The target is a DUF4926 domain-containing protein from Vequintavirinae, and the sequence used may represent a single domain of it. The binder is an antibody Fv.

Target sequence: MNLDQIVTGSKVKFNPNQDRMEEDYSLDGVSIGDIGIVVGVDCGDVLVDFTRQDGTVSEGFYAFPEDLEIVHES

Starting design: VH: QITLKESGPTLVKPTQTLTLTCTFSGFPLNTRTLVLSWIRQPPGKALEWLASISSRGGTSNNPSLKSRLTVTKDTSKNQVVLTMTNMDPVDTATYYCARMDRSSKMGGALDIWGQGTLVTVSS VL: DIQMTQSPSSLSTSVGDRVTITCRASQDVSSLLAWYQQKPGKAPKLLIYAAGNLQSGVASRFSGSGSGTDFTFTISSLQPEDVATYFCQQTFRVPYTFGQGTKLEIK

A model of the two together, with the target as the first chain:
Amino acid sequence: MNLDQIVTGSKVKFNPNQDRMEEDYSLDGVSIGDIGIVVGVDCGDVLVDFTRQDGTVSEGFYAFPEDLEIVHES
Amino acid sequence: QITLKESGPTLVKPTQTLTLTCTFSGFPLNTRTLVLSWIRQPPGKALEWLASISSRGGTSNNPSLKSRLTVTKDTSKNQVVLTMTNMDPVDTATYYCARMDRSSKMGGALDIWGQGTLVTVSS
Amino acid sequence: DIQMTQSPSSLSTSVGDRVTITCRASQDVSSLLAWYQQKPGKAPKLLIYAAGNLQSGVASRFSGSGSGTDFTFTISSLQPEDVATYFCQQTFRVPYTFGQGTKLEIK
């Protein structure tokens, strides 16, 4: 996903590749496929409120744009 | 032991460019959620966040100072460098580098601070 | 920019008293708020992260609460070593603004 496409309030899905999931994201409990809401941008990366599988929220989860997919609702 | 140390000139003349170096040890700047930040504090005044740089080299600058600030890093030397142009006496402050932890646990708190360096801008 | 307003700006009280400092954000900052202690001539020290979580190595008499726009920092029983200036900071949106500070003194 490109930063130019990201707006606060956007709905996104967490979709890192397996290597980045293990190396970069493994400690927070956010799983591949989890849905979140974009809350901001910092240092060219994205802050997301993700809902974990147990229903808790990871507030301000710091994600690389390439590991996010916009969820389009029509 | 995690340490941060600011270095650079302590006296700068108006219009000159300030260059400060933050040297860090005890952690590599290669973790997704760790961000190195510059903060200043004029004597007796509030803290002001200036800029941050991530492990990937992306930066955020305080919009009120954006054209004056450049932050770079040299990971091989464990250094982050702040450059601030067109210094003015109102920029007299103690300058700190600090580690920002953007993990969901820490929420962007600045958990490790350098000792600070006072920079005086005077003719 | 998100403005952070602390109250009171200064406070003088007695050892053993309960101290309460408030911080109000001009916009919703979720729980992304930190509290720092600063003693003269020293760098700030993190006490509370993410509104209510005690940093490792910090005394349990310190606490924080709140979310959104209204935040509270409490010292349950003031000790002599707590004489300092206290700052809040929002970490929600660039620029990451600090409160103006609260100077705490003992009578």

The site consists largely of strands and loops and is rich in acidic residues, including Asp24, Asp28, Asp42, Asp45, Asp49, Glu59 and Glu66. Among them lie the nonpolar or aromatic side chains of Val39, Cys43, Leu47, Phe61, Tyr62 and Phe64.

Binder residues are labelled heavy or light, and unlabelled residues belong to the target. Numbering is sequential along each chain and follows no antibody scheme. Every structure and every effect on binding described here is computed rather than measured.

## Candidate 1

Combining heavy G107K in CDR-H3 with light S30K in CDR-L1 gives a better predicted binder than the starting design, and it becomes the running best. Heavy Gly107 has no stable contact, whereas the lysine hydrogen-bonds to the Glu59 backbone. Light Lys30 exchanges the serine's hydrogen bond to Glu59 for packing there and a salt bridge with Asp49. Long, positive side chains plausibly suit this acidic surface enough to offset hydrogen bonds lost at Asp24 and Asp28, although neither substitution is tested alone.

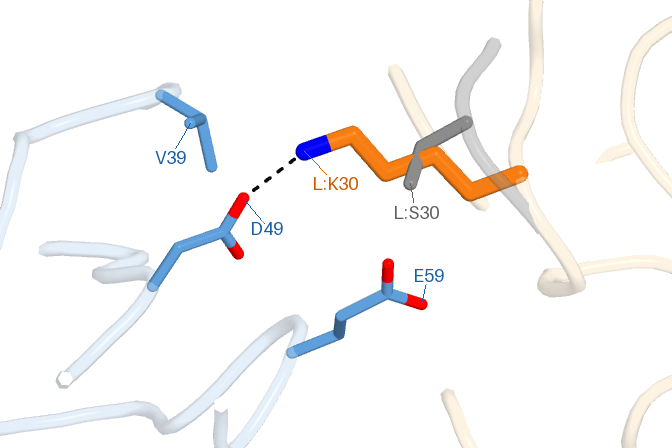
Light S30K beside target Val39, Asp49 and Glu59, with the old side chain in gray, the new one in orange and target residues in blue. Here and below, any dashes link polar atoms that lie close in one sampled model; a bond that most other predictions lack is treated as absent in the text.

## Candidate 2

With heavy R56A in CDR-H2 and light V94W in CDR-L3, the design is a far poorer predicted binder. In the running best, heavy Arg56 pairs with Glu66 and rests against Phe64, while light Val94 touches Asp42. The candidate cannot be placed reliably on the target, so the lost charge and the added bulk are only possible causes.

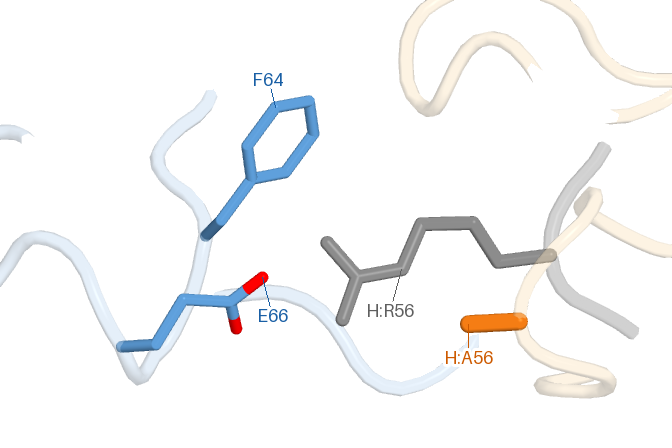
Heavy R56A with target Phe64 and Glu66.

## Candidate 3

Light K30H and light R93W together make a poorer predicted binder. The histidine still lies against Glu59 but lacks the Asp49 salt bridge, as expected of a shorter, mostly neutral side chain. In CDR-L3, light Arg93 only grazes Val39, and the tryptophan is similarly peripheral to Thr8, Val39 and Gly40. The pair appears to surrender positive charge for little new packing.

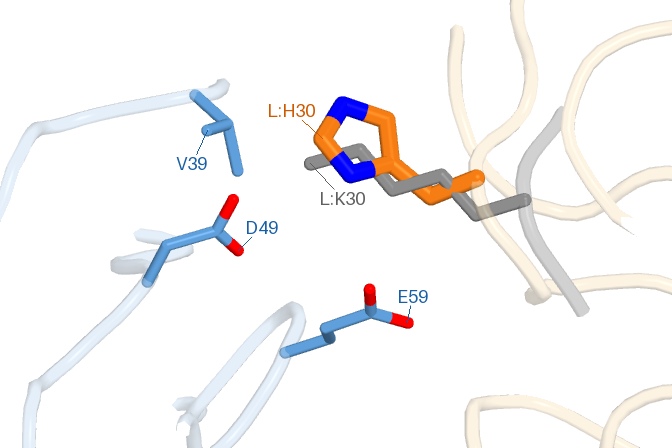
Light K30H near target Val39, Asp49 and Glu59.

## Candidate 4

The candidate carrying heavy S60N in CDR-H2 and heavy S104R in CDR-H3 is a far poorer predicted binder. Beforehand, heavy Ser60 hydrogen-bonds to Asp42 and the Cys43 backbone, and heavy Ser104 sits against Asp28. No dependable arrangement of the complex emerges afterwards. One or both positions may lack room for a larger residue, even one whose charge complements the target.

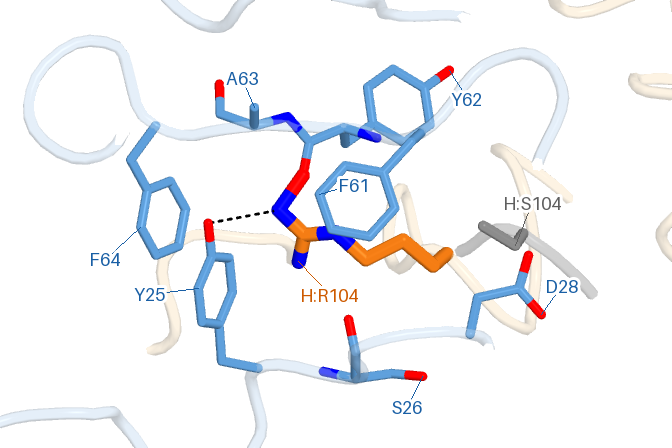
Heavy S104R among target residues including Ser26, Asp28, Phe61 and Tyr62.

## Candidate 5

Heavy R32F in CDR-H1, paired with heavy S60Y, yields a much poorer predicted binder. The substitutions replace an arginine that contacts Phe64 and the serine that bonds to Asp42 and Cys43. The new complex is too uncertain for contacts to be assigned, but a tyrosine is unlikely to put its hydroxyl where the much shorter serine does.

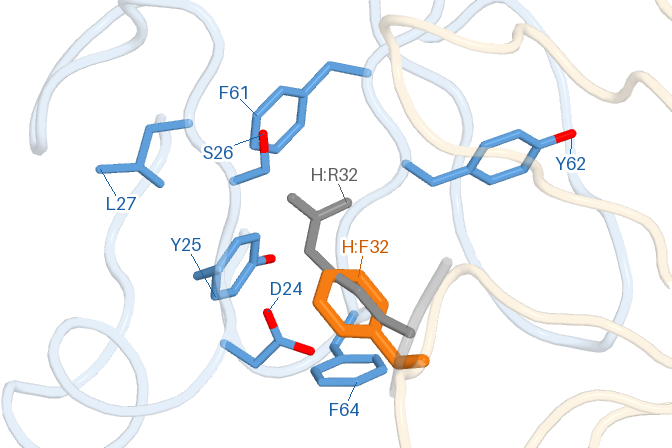
Heavy R32F, overlaid on the running best's pose, with target residues including Asp24, Tyr62 and Phe64.

## Candidate 6

Light K30R with light V94M is a better predicted binder, and both substitutions pass into the running best. The arginine keeps the lysine's salt bridge with Asp49 and its packing against Glu59, while the methionine does not consistently maintain the valine's contact with Asp42. Arginine's broad, charged end may pair more favorably with a carboxylate, but the contacts themselves do not explain the gain.

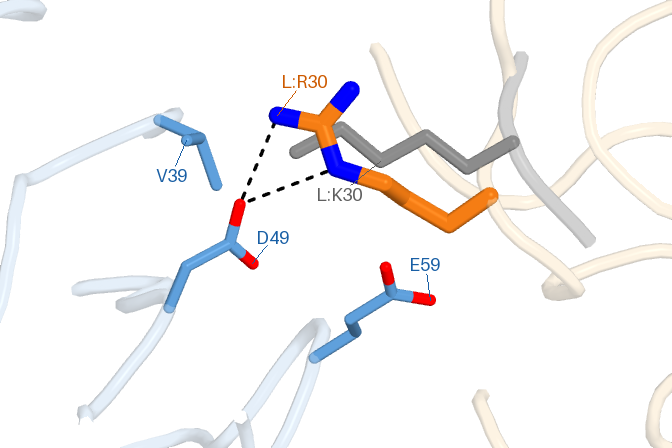
Light K30R with target Val39, Asp49 and Glu59.

## Candidate 7

Two CDR-H3 substitutions, heavy D101N and heavy S104P, produce a poorer predicted binder. Neither residue at heavy 101 engages the target steadily. Heavy Ser104 hydrogen-bonds to the side chain and backbone of Ser26 and touches Asp28, whereas proline, which cannot donate a hydrogen bond, only rests against Ser26, Leu27 and Phe61. Heavy Arg56 also loses its salt bridge with Asp45. These polar losses probably outweigh the new packing.

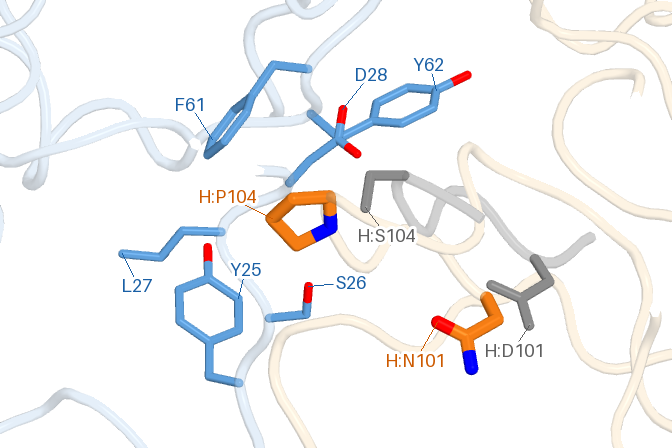
Heavy S104P and heavy D101N with target residues including Ser26, Leu27, Asp28 and Phe61.

## Candidate 8

Light L32F in CDR-L1 and the reversion light M94V leave predicted binding about level, and neither is retained. The phenylalanine extends the leucine's Gly60 contact to Leu47 and Glu59, while the valine merely brushes Val41 and Asp42. Elsewhere, new polar contacts with Asp28, Gly60 and Tyr62 accompany losses at Asp45 and Ser26, so the changes may roughly cancel.

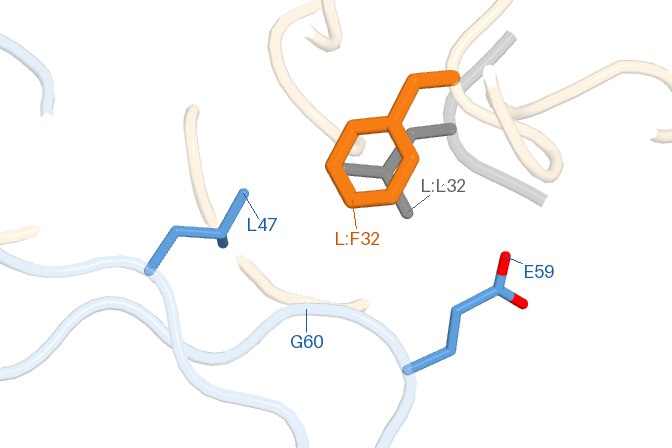
Light L32F beside target Leu47, Glu59 and Gly60.

## Candidate 9

Introducing heavy S54I and heavy G58L into CDR-H2 gives a far poorer predicted binder. Both original residues only skim Cys43, and both replacements pack against it. However, heavy Arg56 leaves Phe64, heavy Ser60 loses its bond to the Cys43 backbone, and heavy Ser104 loses one to Ser26. The extra bulk seems to displace interactions worth more than the packing it adds.

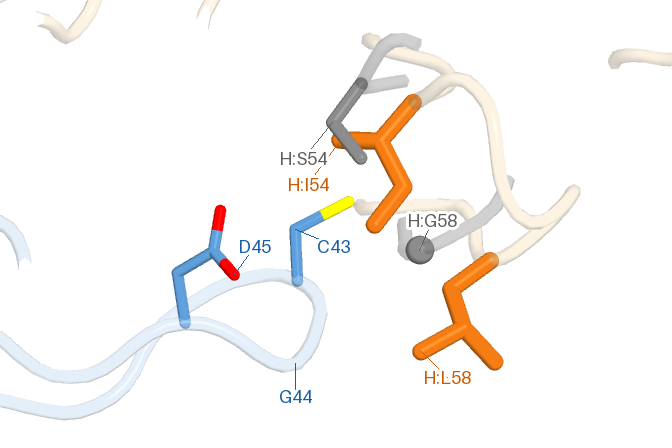
Heavy S54I and heavy G58L with target Cys43, Gly44 and Asp45.

## Candidate 10

With light R30S and the CDR-L3 substitution light Y96H, the Fv is a much poorer predicted binder. The serine hydrogen-bonds to Glu59 but cannot replace the Asp49 salt bridge. Light Tyr96 packs against and hydrogen-bonds to Asp42, which the histidine scarcely reaches, and light Phe92 and light Arg93 both release Val39. The result is consistent with a preference for positive charge at light 30, though either substitution could contribute.

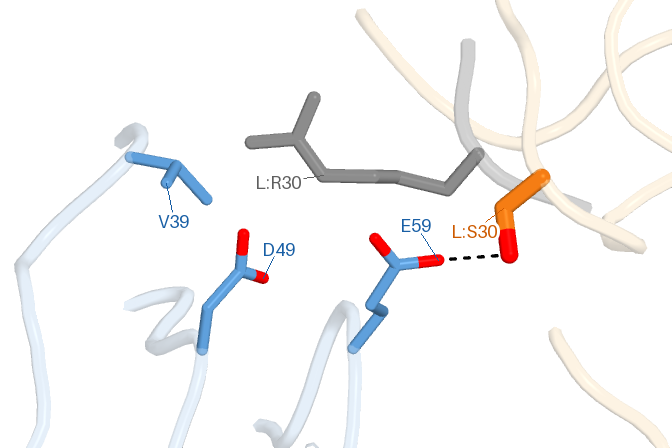
Light R30S near target Val39, Asp49 and Glu59.

## Candidate 11

Heavy R102Y in CDR-H3 plus light F92I in CDR-L3 is a far poorer predicted binder. Heavy Arg102 forms salt bridges with both Asp42 and Asp45. The tyrosine hydrogen-bonds to Asp42 and lies against Leu47 and Tyr62, but offers no countercharge. The isoleucine keeps the phenylalanine's contact with Val39 and loses Leu47. The missing salt bridges are a likely cost, and new light-chain contacts with Glu59 do not rescue the candidate.

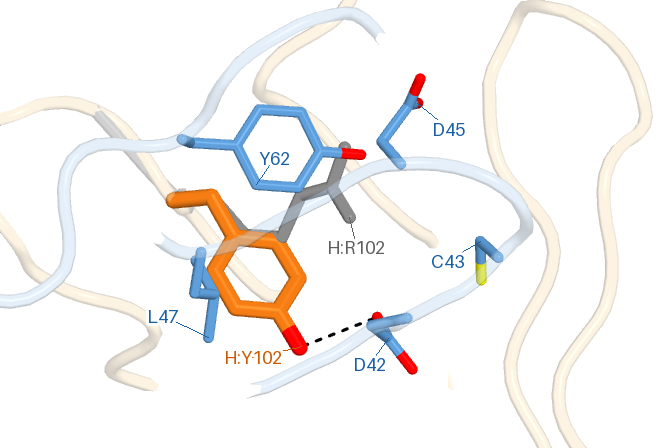
Heavy R102Y with target Asp42, Cys43, Asp45, Leu47 and Tyr62.

## Candidate 12

Heavy R32N and heavy G58Y result in a much poorer predicted binder. The asparagine stays against Phe64 but gives up the arginine's packing and salt bridge with Asp24. The tyrosine presses on Cys43 and Gly44, where glycine makes little contact. Lost charge, crowding in CDR-H2 or both could be responsible.

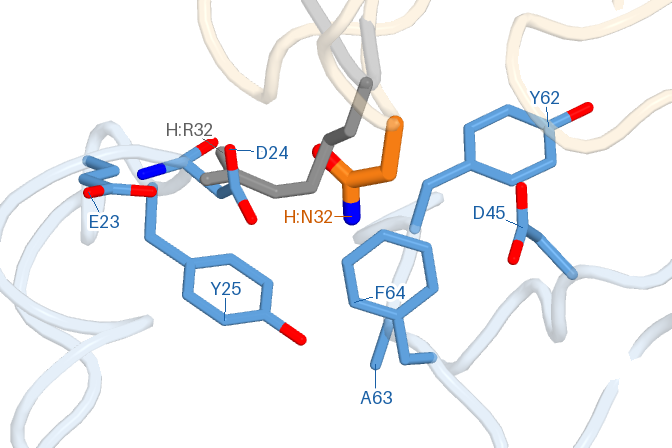
Heavy R32N among target residues including Asp24, Tyr62 and Phe64.

## Candidate 13

The CDR-H2 pair heavy S54A and heavy T59H is a poorer predicted binder. Both positions touch Cys43 only marginally, before and after. The alanine lacks the serine's faint contact with Asp45, and the salt bridge between heavy Arg56 and Asp45 disappears. This suggests an indirect effect, in which peripheral residues help to position a neighboring arginine.

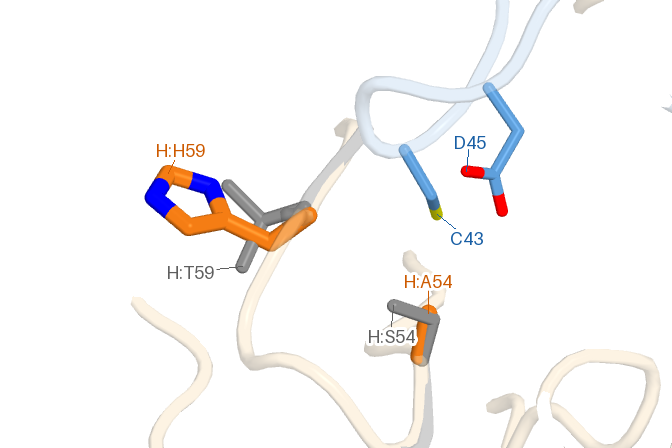
Heavy S54A and heavy T59H beside target Cys43 and Asp45.

## Candidate 14

Replacing two arginines through heavy R32Y and heavy R102W makes a far poorer predicted binder. The tyrosine retains contact with Phe64, and the tryptophan hydrogen-bonds to Asp42 and packs with Leu47 and Tyr62. The arginines' salt bridges to Asp24, Asp42 and Asp45 are gone, as is the bond from heavy Ser60 to Asp42. Aromatic packing appears to be an inadequate replacement for charge pairing here.

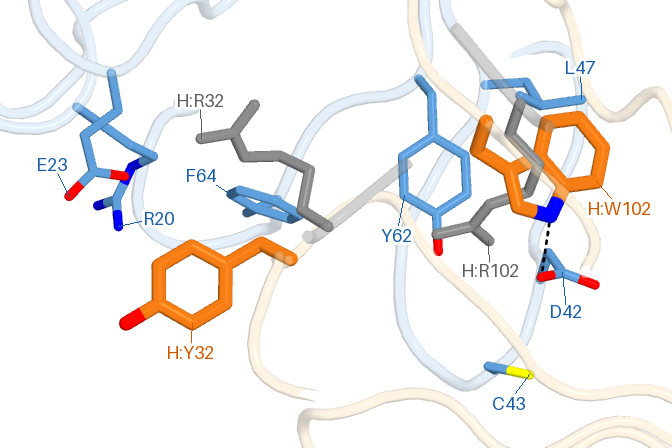
Heavy R32Y and heavy R102W with target residues including Asp42, Leu47, Tyr62 and Phe64.

## Candidate 15

Heavy S104P, this time with light T91S in CDR-L3, gives a far poorer predicted binder. The proline contacts Ser26, Asp28 and Phe61 without the serine's hydrogen bonds to Ser26. Light 91 has no persistent contact as either residue. The proline shared with candidate 7 is a plausible cause, although the contacts do not explain why this decline is larger.

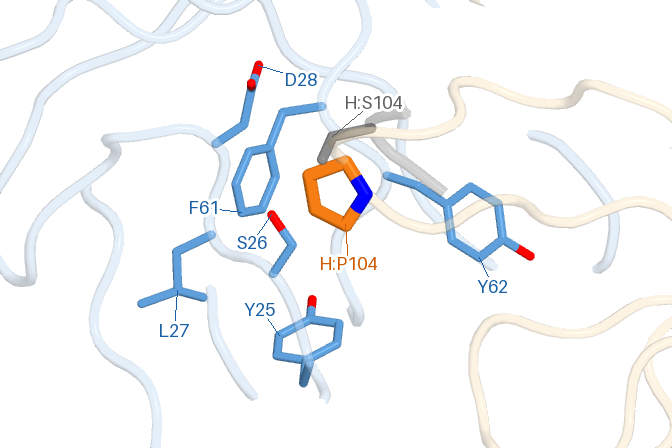
Heavy S104P among target residues including Ser26, Asp28 and Phe61.

## Candidate 16

With light F92L and light Y96M, both in CDR-L3, the candidate is a better predicted binder and becomes the running best. The leucine keeps Val39 but loses Leu47, and the methionine gives up the tyrosine's contacts with Asp42. Elsewhere, heavy Arg102 gains packing against Asp42, the light Ser31 backbone bonds to Glu59, and heavy Ser60 trades its Cys43 hydrogen bond for packing. Smaller side chains may let the neighboring loops settle more closely.

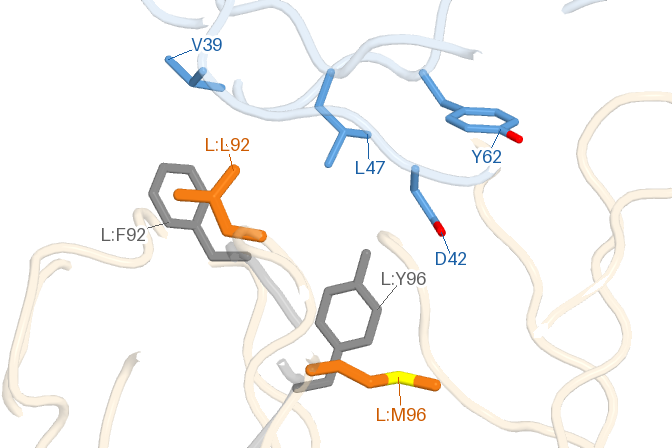
Light F92L and light Y96M with target Val39, Asp42, Leu47 and Tyr62.

## Final design and site preferences

Candidate 16 is the best overall and a far better predicted binder than the starting design, with a confidently modelled interface. It carries heavy G107K and light S30R, F92L, V94M and Y96M.

Final design: VH: QITLKESGPTLVKPTQTLTLTCTFSGFPLNTRTLVLSWIRQPPGKALEWLASISSRGGTSNNPSLKSRLTVTKDTSKNQVVLTMTNMDPVDTATYYCARMDRSSKMKGALDIWGQGTLVTVSS VL: DIQMTQSPSSLSTSVGDRVTITCRASQDVRSLLAWYQQKPGKAPKLLIYAAGNLQSGVASRFSGSGSGTDFTFTISSLQPEDVATYFCQQTLRMPMTFGQGTKLEIK

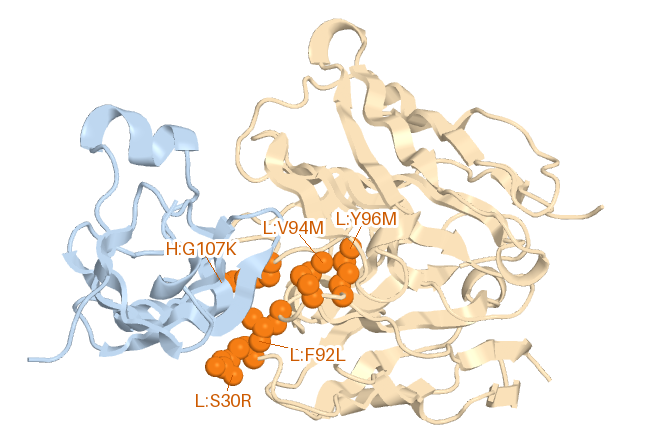
The final complex, with the target in pale blue, the binder in pale orange and side chains that differ from the start as orange spheres.

The predictions favor long, positive side chains placed opposite the target's acids. Heavy Arg32 pairs with Asp24 despite the nearby like charge of Arg20, heavy Arg56 with Asp45 and Glu66, heavy Arg102 with Asp42, heavy Lys107 with Asp28, and light Arg30 with Asp49. The heavy-chain arginines also pack against Leu47, Tyr62 or Phe64. Between these charges, small hydroxyl-bearing residues are favored, with heavy Ser60 bonding to Asp42 and heavy Ser104 to Ser26. CDR-L3 accommodates nonaromatic, nonpolar residues at light 92, 94 and 96, and the hydrogen bond from light 96 appears dispensable.

Because substitutions are tested in pairs, each positional preference remains an inference. On that basis, the predictions argue against replacing the salt-bridging residues with neutral or aromatic ones, adding bulk at heavy 54, 58 or 60 around Cys43, and placing proline or arginine at heavy 104. They favor preserving charge pairs over gaining extra packing at their expense.